# Nanobody design against a PIN domain-containing protein from Actinomycetota

Target sequence: MSLLLDTHVILWWLTDDPALGADLRDRLDHDPDVYVSSASIWEIAMKQASGKLAGPADLPERVVGSGFLPLPIDARHTIEAARLPSIHRDPFDRILVAQARCEELTLVTRDPYCLRYDVAVLEL

Starting nanobody, numbered sequentially along the chain: QVQLVESGGALVQPGGSLRLSCAASGFTSGLNYMRWYRQAPGKEREWVAGIRGERGITSYEDSVKGRFTISRDDARNTVYLQMNSLKPEDTAVYYCAKAEILPGWTYYWYWGQGTQVTVSS

A model of the two together, with the target as the first chain:
Amino acid sequence: MSLLLDTHVILWWLTDDPALGADLRDRLDHDPDVYVSSASIWEIAMKQASGKLAGPADLPERVVGSGFLPLPIDARHTIEAARLPSIHRDPFDRILVAQARCEELTLVTRDPYCLRYDVAVLEL
Amino acid sequence: QVQLVESGGALVQPGGSLRLSCAASGFTSGLNYMRWYRQAPGKEREWVAGIRGERGITSYEDSVKGRFTISRDDARNTVYLQMNSLKPEDTAVYYCAKAEILPGWTYYWYWGQGTQVTVSS
Repeated sequence: MSLLLDTHVILWWLTDDPALGADLRDRLDHDPDVYVSSASIWEIAMKQASGKLAGPADLPERVVGSGFLPLPIDARHTIEAARLPSIHRDPFDRILVAQARCEELTLVTRDPYCLRYDVAVLEL
Repeated sequence: QVQLVESGGALVQPGGSLRLSCAASGFTSGLNYMRWYRQAPGKEREWVAGIRGERGITSYEDSVKGRFTISRDDARNTVYLQMNSLKPEDTAVYYCAKAEILPGWTYYWYWGQGTQVTVSS
């Protein structure tokens, strides 16, 4: 089972936030096939630039250095995201759901709106 | 020119120990995204162990947990696989693999040539 992390999960992992939970942290640390989307890197960088996310200035670079595998966005992902039902309006979350569907990945999230899509979800 | 060179494969008796080395050269990233795979005759290549990220987080396939230890020496650009309590089932060609992140937030796996490990009386 290959995993795709939502942006909050990535941040919780990087900052050792207890919101991640010990079981999920253990899973992410020991699973070899964990992916991070370029959409999440963009969301983190954008929120830092706008002052909406506190943290070290190099936080996006720390995501790159996390050792999770990169997942680029391609045209198929963007088309899928545009055609998703209007359950979730956040473009970052829509891209993540679309990528998880297109690439047959399990999305790791606690966002209840993501559970309403036809996508595999690991909720903990 | 990027290169991964494995060494340390040998014939060893059951219960014995062996340390494999993988020297990495020419890469622009450090020893992030390093893995060991193995392939027994007539079988598909399987993941054995990995070490990743700046934190050096390690992971293992279930059948080798507690017996194998992956480690790295960043100063020497070398990754190791310490194999203890070896069993005949561990007989395989062992491959070192490295992911290199490329422009565009994508990646490519590079592979070594492999080193033979044989566990036999």

Every structure and every effect on binding described here is a computational prediction, not a measurement.

## CDR2 and CDR3 side chains

In round 1, relative to the starting sequence, R52K with W105F is predicted to bind far worse. Binder R52 in CDR2 hydrogen-bonds to the backbone of target L28 and S66. Binder W105 in CDR3 bonds to the backbone of target V36 and lies in a largely hydrophobic patch around I41, V64 and P70. Both mutations are conservative, but the variant cannot be placed reliably on the target, and their effects cannot be separated. The start remains the parent sequence.

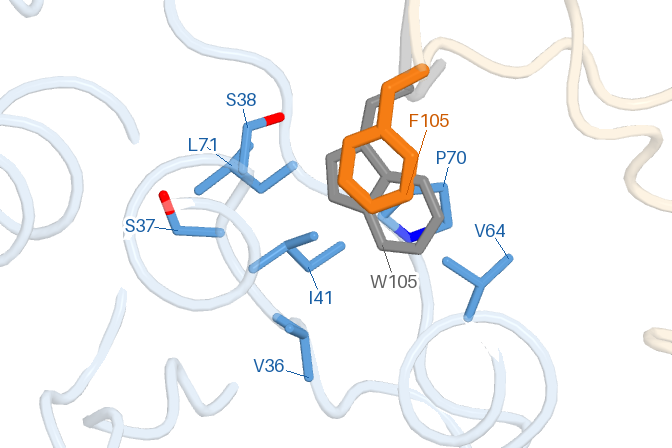
W105F near target V36, I41, V64 and P70, with the old side chain in gray, the new one in orange and target residues in blue. In every panel, a dashed line is a polar contact in that particular model; the discussion ignores those that don't recur across predictions.

In round 2, the T58K, W105F and Y108T variant shows poorer predicted binding and is dropped. Binder T58 only grazes target D29 and H30, and binder Y108 has no lasting contact. That makes W105 the only substantial contact altered, but without a dependable model of the new complex, the cause stays open.

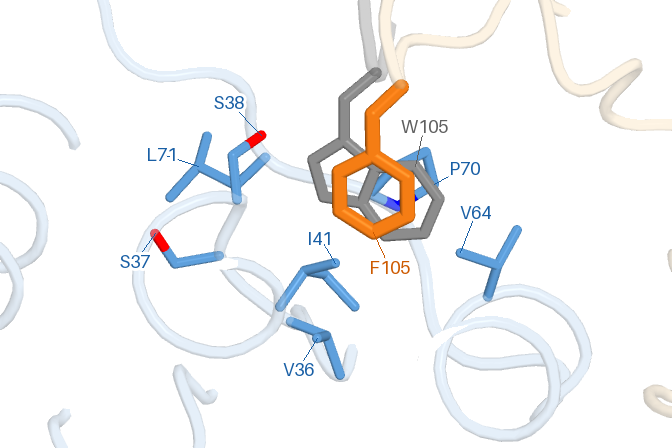
W105F beside target V36, S38, I41 and L71.

In round 3, combining R52K, R55T, I101M and T106V makes predicted binding much weaker, so the parent sequence stays. Binder R55 rests on target W13, bonds to the L14 backbone and forms a salt bridge with D16, while binder I101 and T106 sit against target P70 and P72. Threonine cannot supply that salt bridge, although the variant's placement is too uncertain to show which mutation matters.

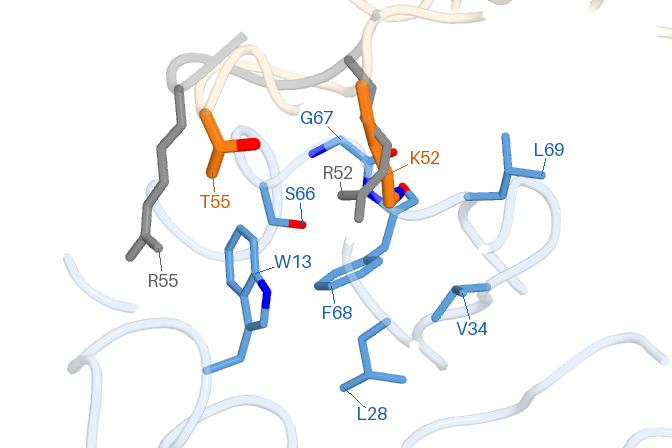
R52K and R55T, with the variant laid onto the parent's pose, near target W13, L28, S66 and F68.

Round 4 assesses G53R, R55K and I57L; the binder is predicted to fall far short of the parent sequence and is discarded. Binder G53 lies just off target G65, S66 and G67, and binder I57 leans on target W13 and D29. No trustworthy pose emerges. One possibility is that position 53 needs glycine's small size or backbone freedom to fit beside this stretch of the target.

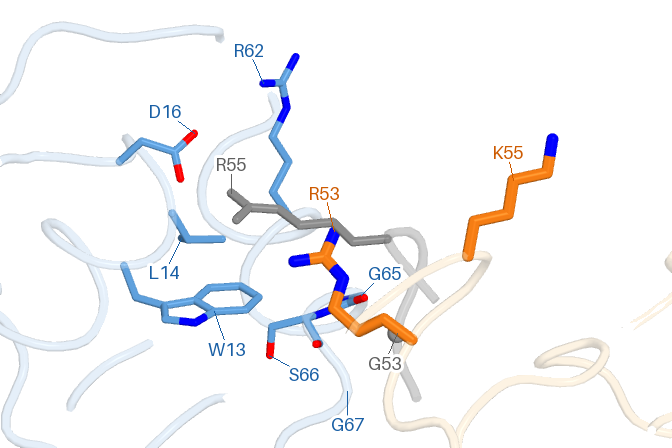
R55K and G53R, with the variant laid onto the parent's pose, near target W13, D16, G65 and G67.

In round 5, compared with the parent sequence, the combination of R52N, G53E and Y107R is expected to bind far worse, and it is set aside. Binder Y107 hydrogen-bonds to target Y35 and covers L69 and P70, a nonpolar surface that plausibly suits a ring better than a charge. The variant also gives up R52 and G53, and its own contacts cannot be established.

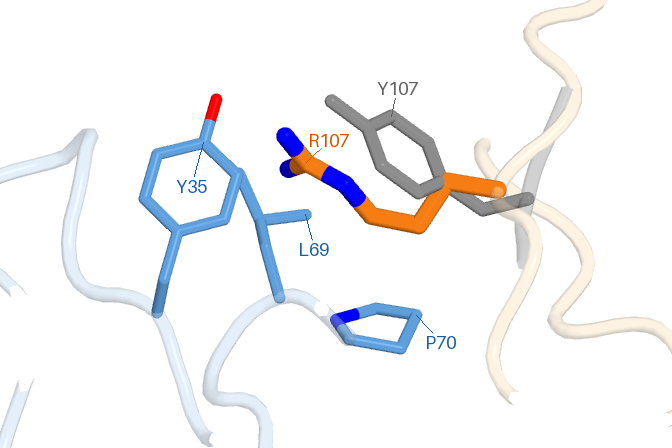
Y107R, with the variant laid onto the parent's pose, beside target Y35, L69 and P70.

## CDR1 and the target loops around G67 and P32

In round 6, the Y33N, T106S and Y108T variant shows better predicted binding. Binder Y33 bonds to the backbone of target V64 and F68 and lies across G67, F68 and L69, whereas asparagine keeps only G67. Binder S106 still meets target P72, and position 108 stays clear of the target. The contacts do not explain the gain. All three mutations enter the parent sequence.

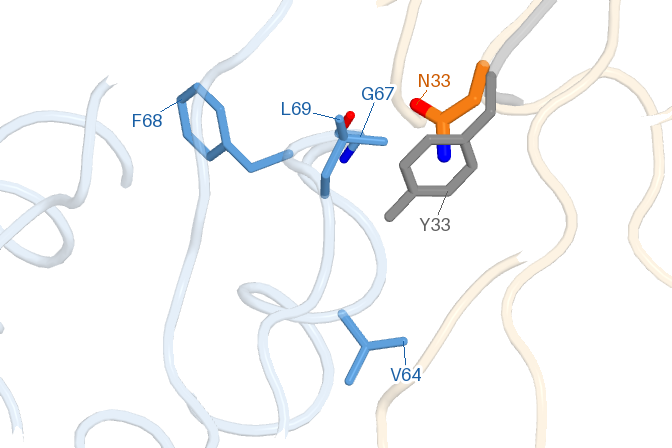
Y33N beside target V64, G67, F68 and L69.

In round 7, introducing N33L, R35Q and S59Y makes modelled binding much weaker, and none is kept. Binder L33 adds contact with target L69, and Y59 extends from target H30 to D31 and P32. However, binder Q35 loses the arginine's hydrogen bond to the target P32 backbone and its salt bridge with D33. CDR2 also loosens, with R52 losing a salt bridge to target D29 and R55 its bond to target L14. These polar losses may outweigh the added packing.

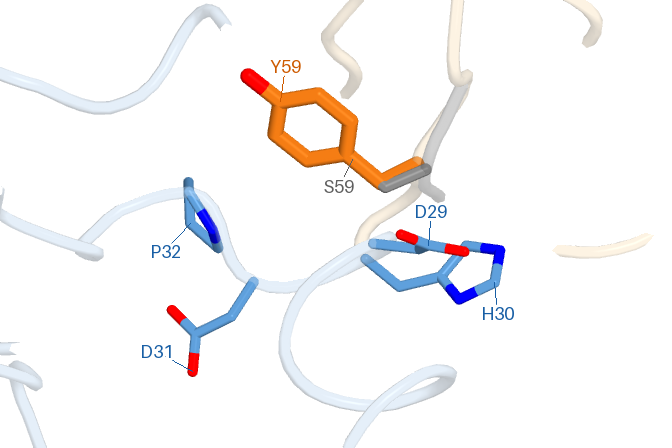
S59Y beside target D29, H30, D31 and P32.

## CDR2 along the target surface from W13 to P32

Round 8 assesses R52K, S59F and A99L; the binder is predicted to outperform the parent sequence and replaces it. Binder K52 keeps the bond to the target L28 backbone and trades the D29 salt bridge for a backbone hydrogen bond. Binder F59 spreads over target H30, D31 and P32, and L99 settles onto target L69, which alanine hardly reaches. The added nonpolar contact may be what helps, even as binder R35 loses its salt bridge. R52K also appears in two rejected variants, so either its effect depends on context or its companions decide the result.

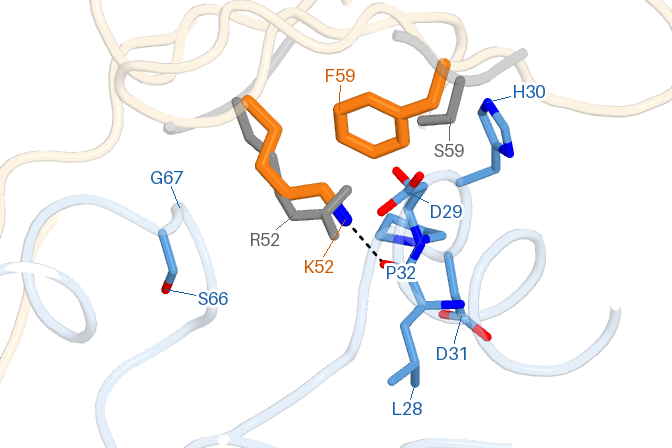
R52K and S59F near target L28, D29, H30, P32 and G67.

In round 9, relative to the parent sequence, R55K with W109F is predicted to bind better, and both are carried forward. Binder R55 engages target W13, L14 and D16 but lies near the like charge of R25. In this model the lysine only brushes L14. Binder F109 loses the tryptophan's faint contact with target L69. These thinner contacts offer no clear reason for the improvement.

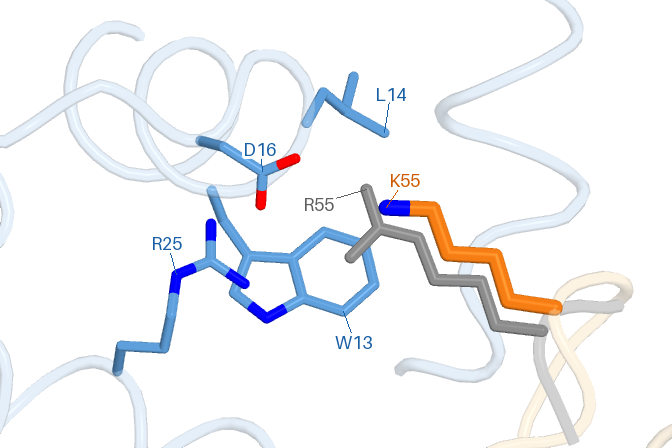
R55K near target W13, L14, D16 and R25.

In round 10, the F59H, G104L and Y107I variant shows much poorer predicted binding and is rejected. Binder H59 gains a bond to the target H30 backbone but leaves D31, and L104, like the glycine, only skims target P72. Binder I107 keeps target P70 while losing L69 and Y35, including the hydrogen bond. As in round 5, removing Y107 is a plausible cause, though binder K52 and I57 lose contacts here too.

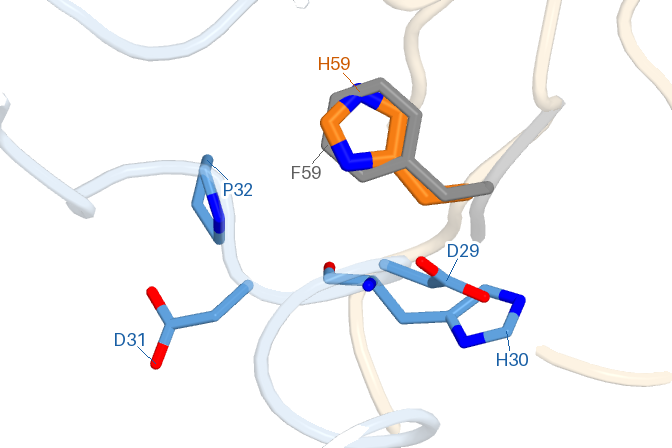
F59H beside target D29, H30, D31 and P32.

In round 11, combining N33M, F59K and I101F makes computed binding much weaker, leaving the parent sequence unchanged. A flexible, charged side chain replaces the ring lying on target H30, D31 and P32. Bulkier residues also replace binder N33, near target G67, and I101, on target P70. Lost packing or crowding could be responsible, but the complex is too uncertain to tell.

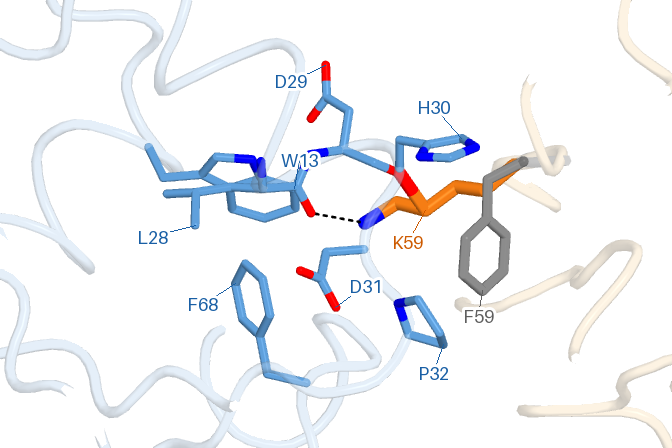
F59K near target D29, H30, D31 and P32.

## The target's G65 region and the neighboring hydrophobic patch

Round 12 assesses R35L and G53Y; the binder is expected to underperform the parent sequence by a wide margin and is dropped. Leucine cannot reproduce the hydrogen bond from binder R35 to the target P32 backbone, and tyrosine adds bulk where G53 approaches target G65, S66 and G67. Either could account for the result, and no reliable pose is available to distinguish them.

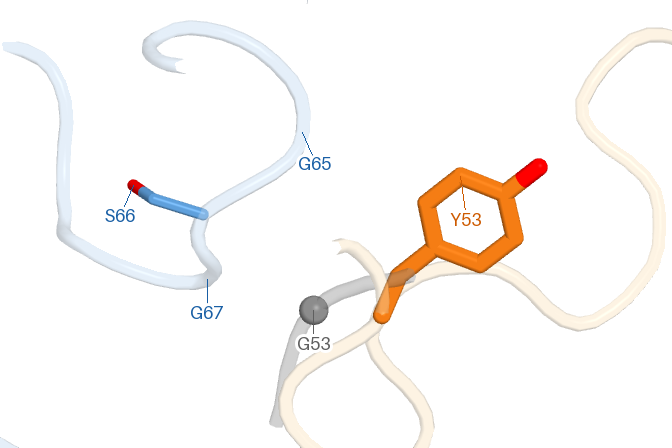
G53Y beside target G65, S66 and G67.

In round 13, against the parent sequence, the combination of T58K, F59S, I101V and W105F is predicted to bind better, and all four are adopted. Binder F105 gives up the bond to target V36 and the contact with L71, but holds the rest of the patch and adds S37. Binder V101 stays on target P70, S59 retreats to target H30, and K58 remains marginal. Elsewhere, binder W47 reaches target H30, while K52 meets target W13 and moves its backbone bonding from L28 and D29 to D31. T58K and W105F also occur in the rejected variant of round 2, which suggests that the surrounding sequence matters.

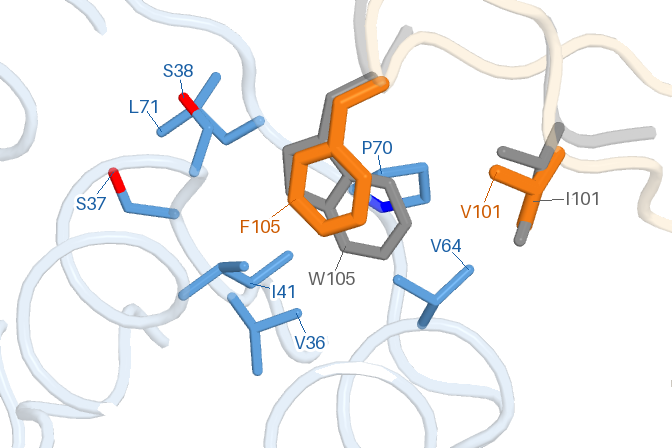
W105F and I101V near target V36, S37, I41, V64 and P70.

In round 14, the G53F, E54R and K58R variant shows far poorer predicted binding and is not kept. Binder F53 presses on target G65. Binder R54 retains the backbone-to-backbone bond with target G65 and adds contact with R62, while binder R58 stays at the fringe of target H30. Bringing two arginines together may be unfavorable, and losing G53 may again strain the loop, but neither effect is isolated.

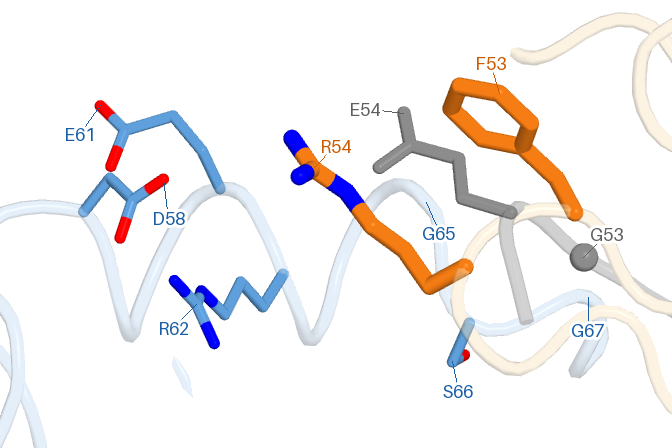
E54R and G53F near target E61, R62, G65 and S66.

In round 15, introducing E54Y, I57R and F105I makes predicted binding much weaker, and the parent sequence stands. The mutations affect the residues lying on target G65, on W13 and D29, and on the patch around V36, respectively. Isoleucine may cover that patch less well than an aromatic ring, but the variant has no well-defined pose to confirm this.

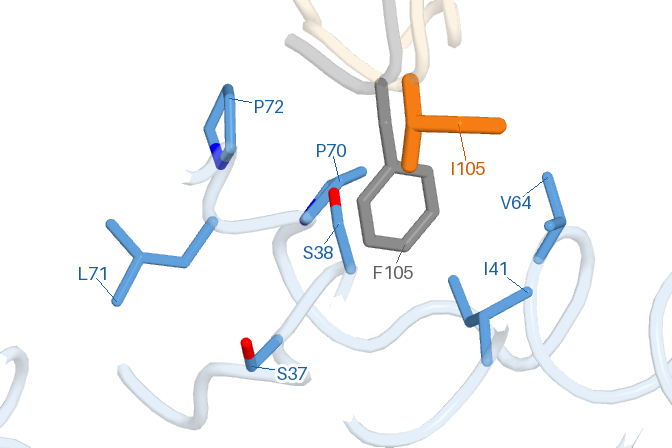
F105I beside target S38, I41, V64 and P70.

## The whole interface

The best design comes from round 13 and is predicted to bind far better than the start, with a confidently modelled interface. It carries Y33N, R52K, R55K, T58K, A99L, I101V, W105F, T106S, Y108T and W109F.

Final sequence: QVQLVESGGALVQPGGSLRLSCAASGFTSGLNNMRWYRQAPGKEREWVAGIKGEKGIKSYEDSVKGRFTISRDDARNTVYLQMNSLKPEDTAVYYCAKLEVLPGFSYTFYWGQGTQVTVSS

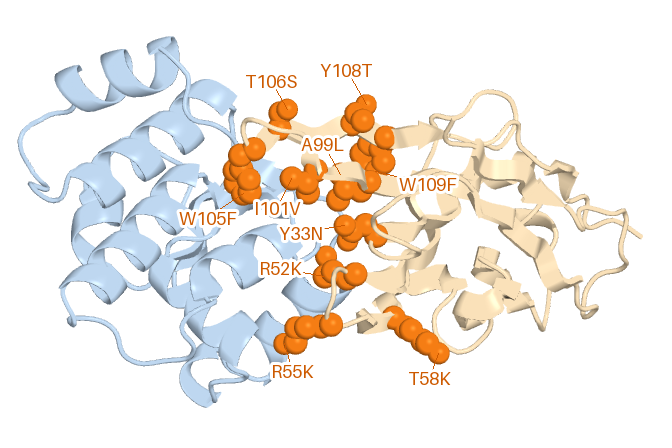
The final complex, with the target in pale blue, the binder in pale orange and side chains that differ from the start as orange spheres.

The predictions favor a CDR3 that covers the target's nonpolar surface. This means an aromatic ring at binder 105 against target V36, I41 and V64, aliphatic residues at binder 99 and 101 against target L69 and P70, and tyrosine at binder 107 to bond with target Y35.

Elsewhere they favor long, positive side chains that reach the target's backbone. In the final model, binder R35 bonds to target P32, K52 to target D31, and K55 to target W13. There K55 also forms a salt bridge with target D16, despite lying near R25. Binder E54 pairs its backbone with target G65, and I57 rests on target W13 and D29. Serine and phenylalanine at binder 59 both occur in improved designs, facing target H30. Framework residues W47, Y60 and K65 also meet target H30, and K65 pairs with target D26.

The predictions argue against enlarging binder G53, replacing R35 with a neutral residue, or removing the ring at 105 or 107. Every variant with such a change fares far worse, although each carries other mutations as well, so the case is strongest at G53, where four different replacements agree.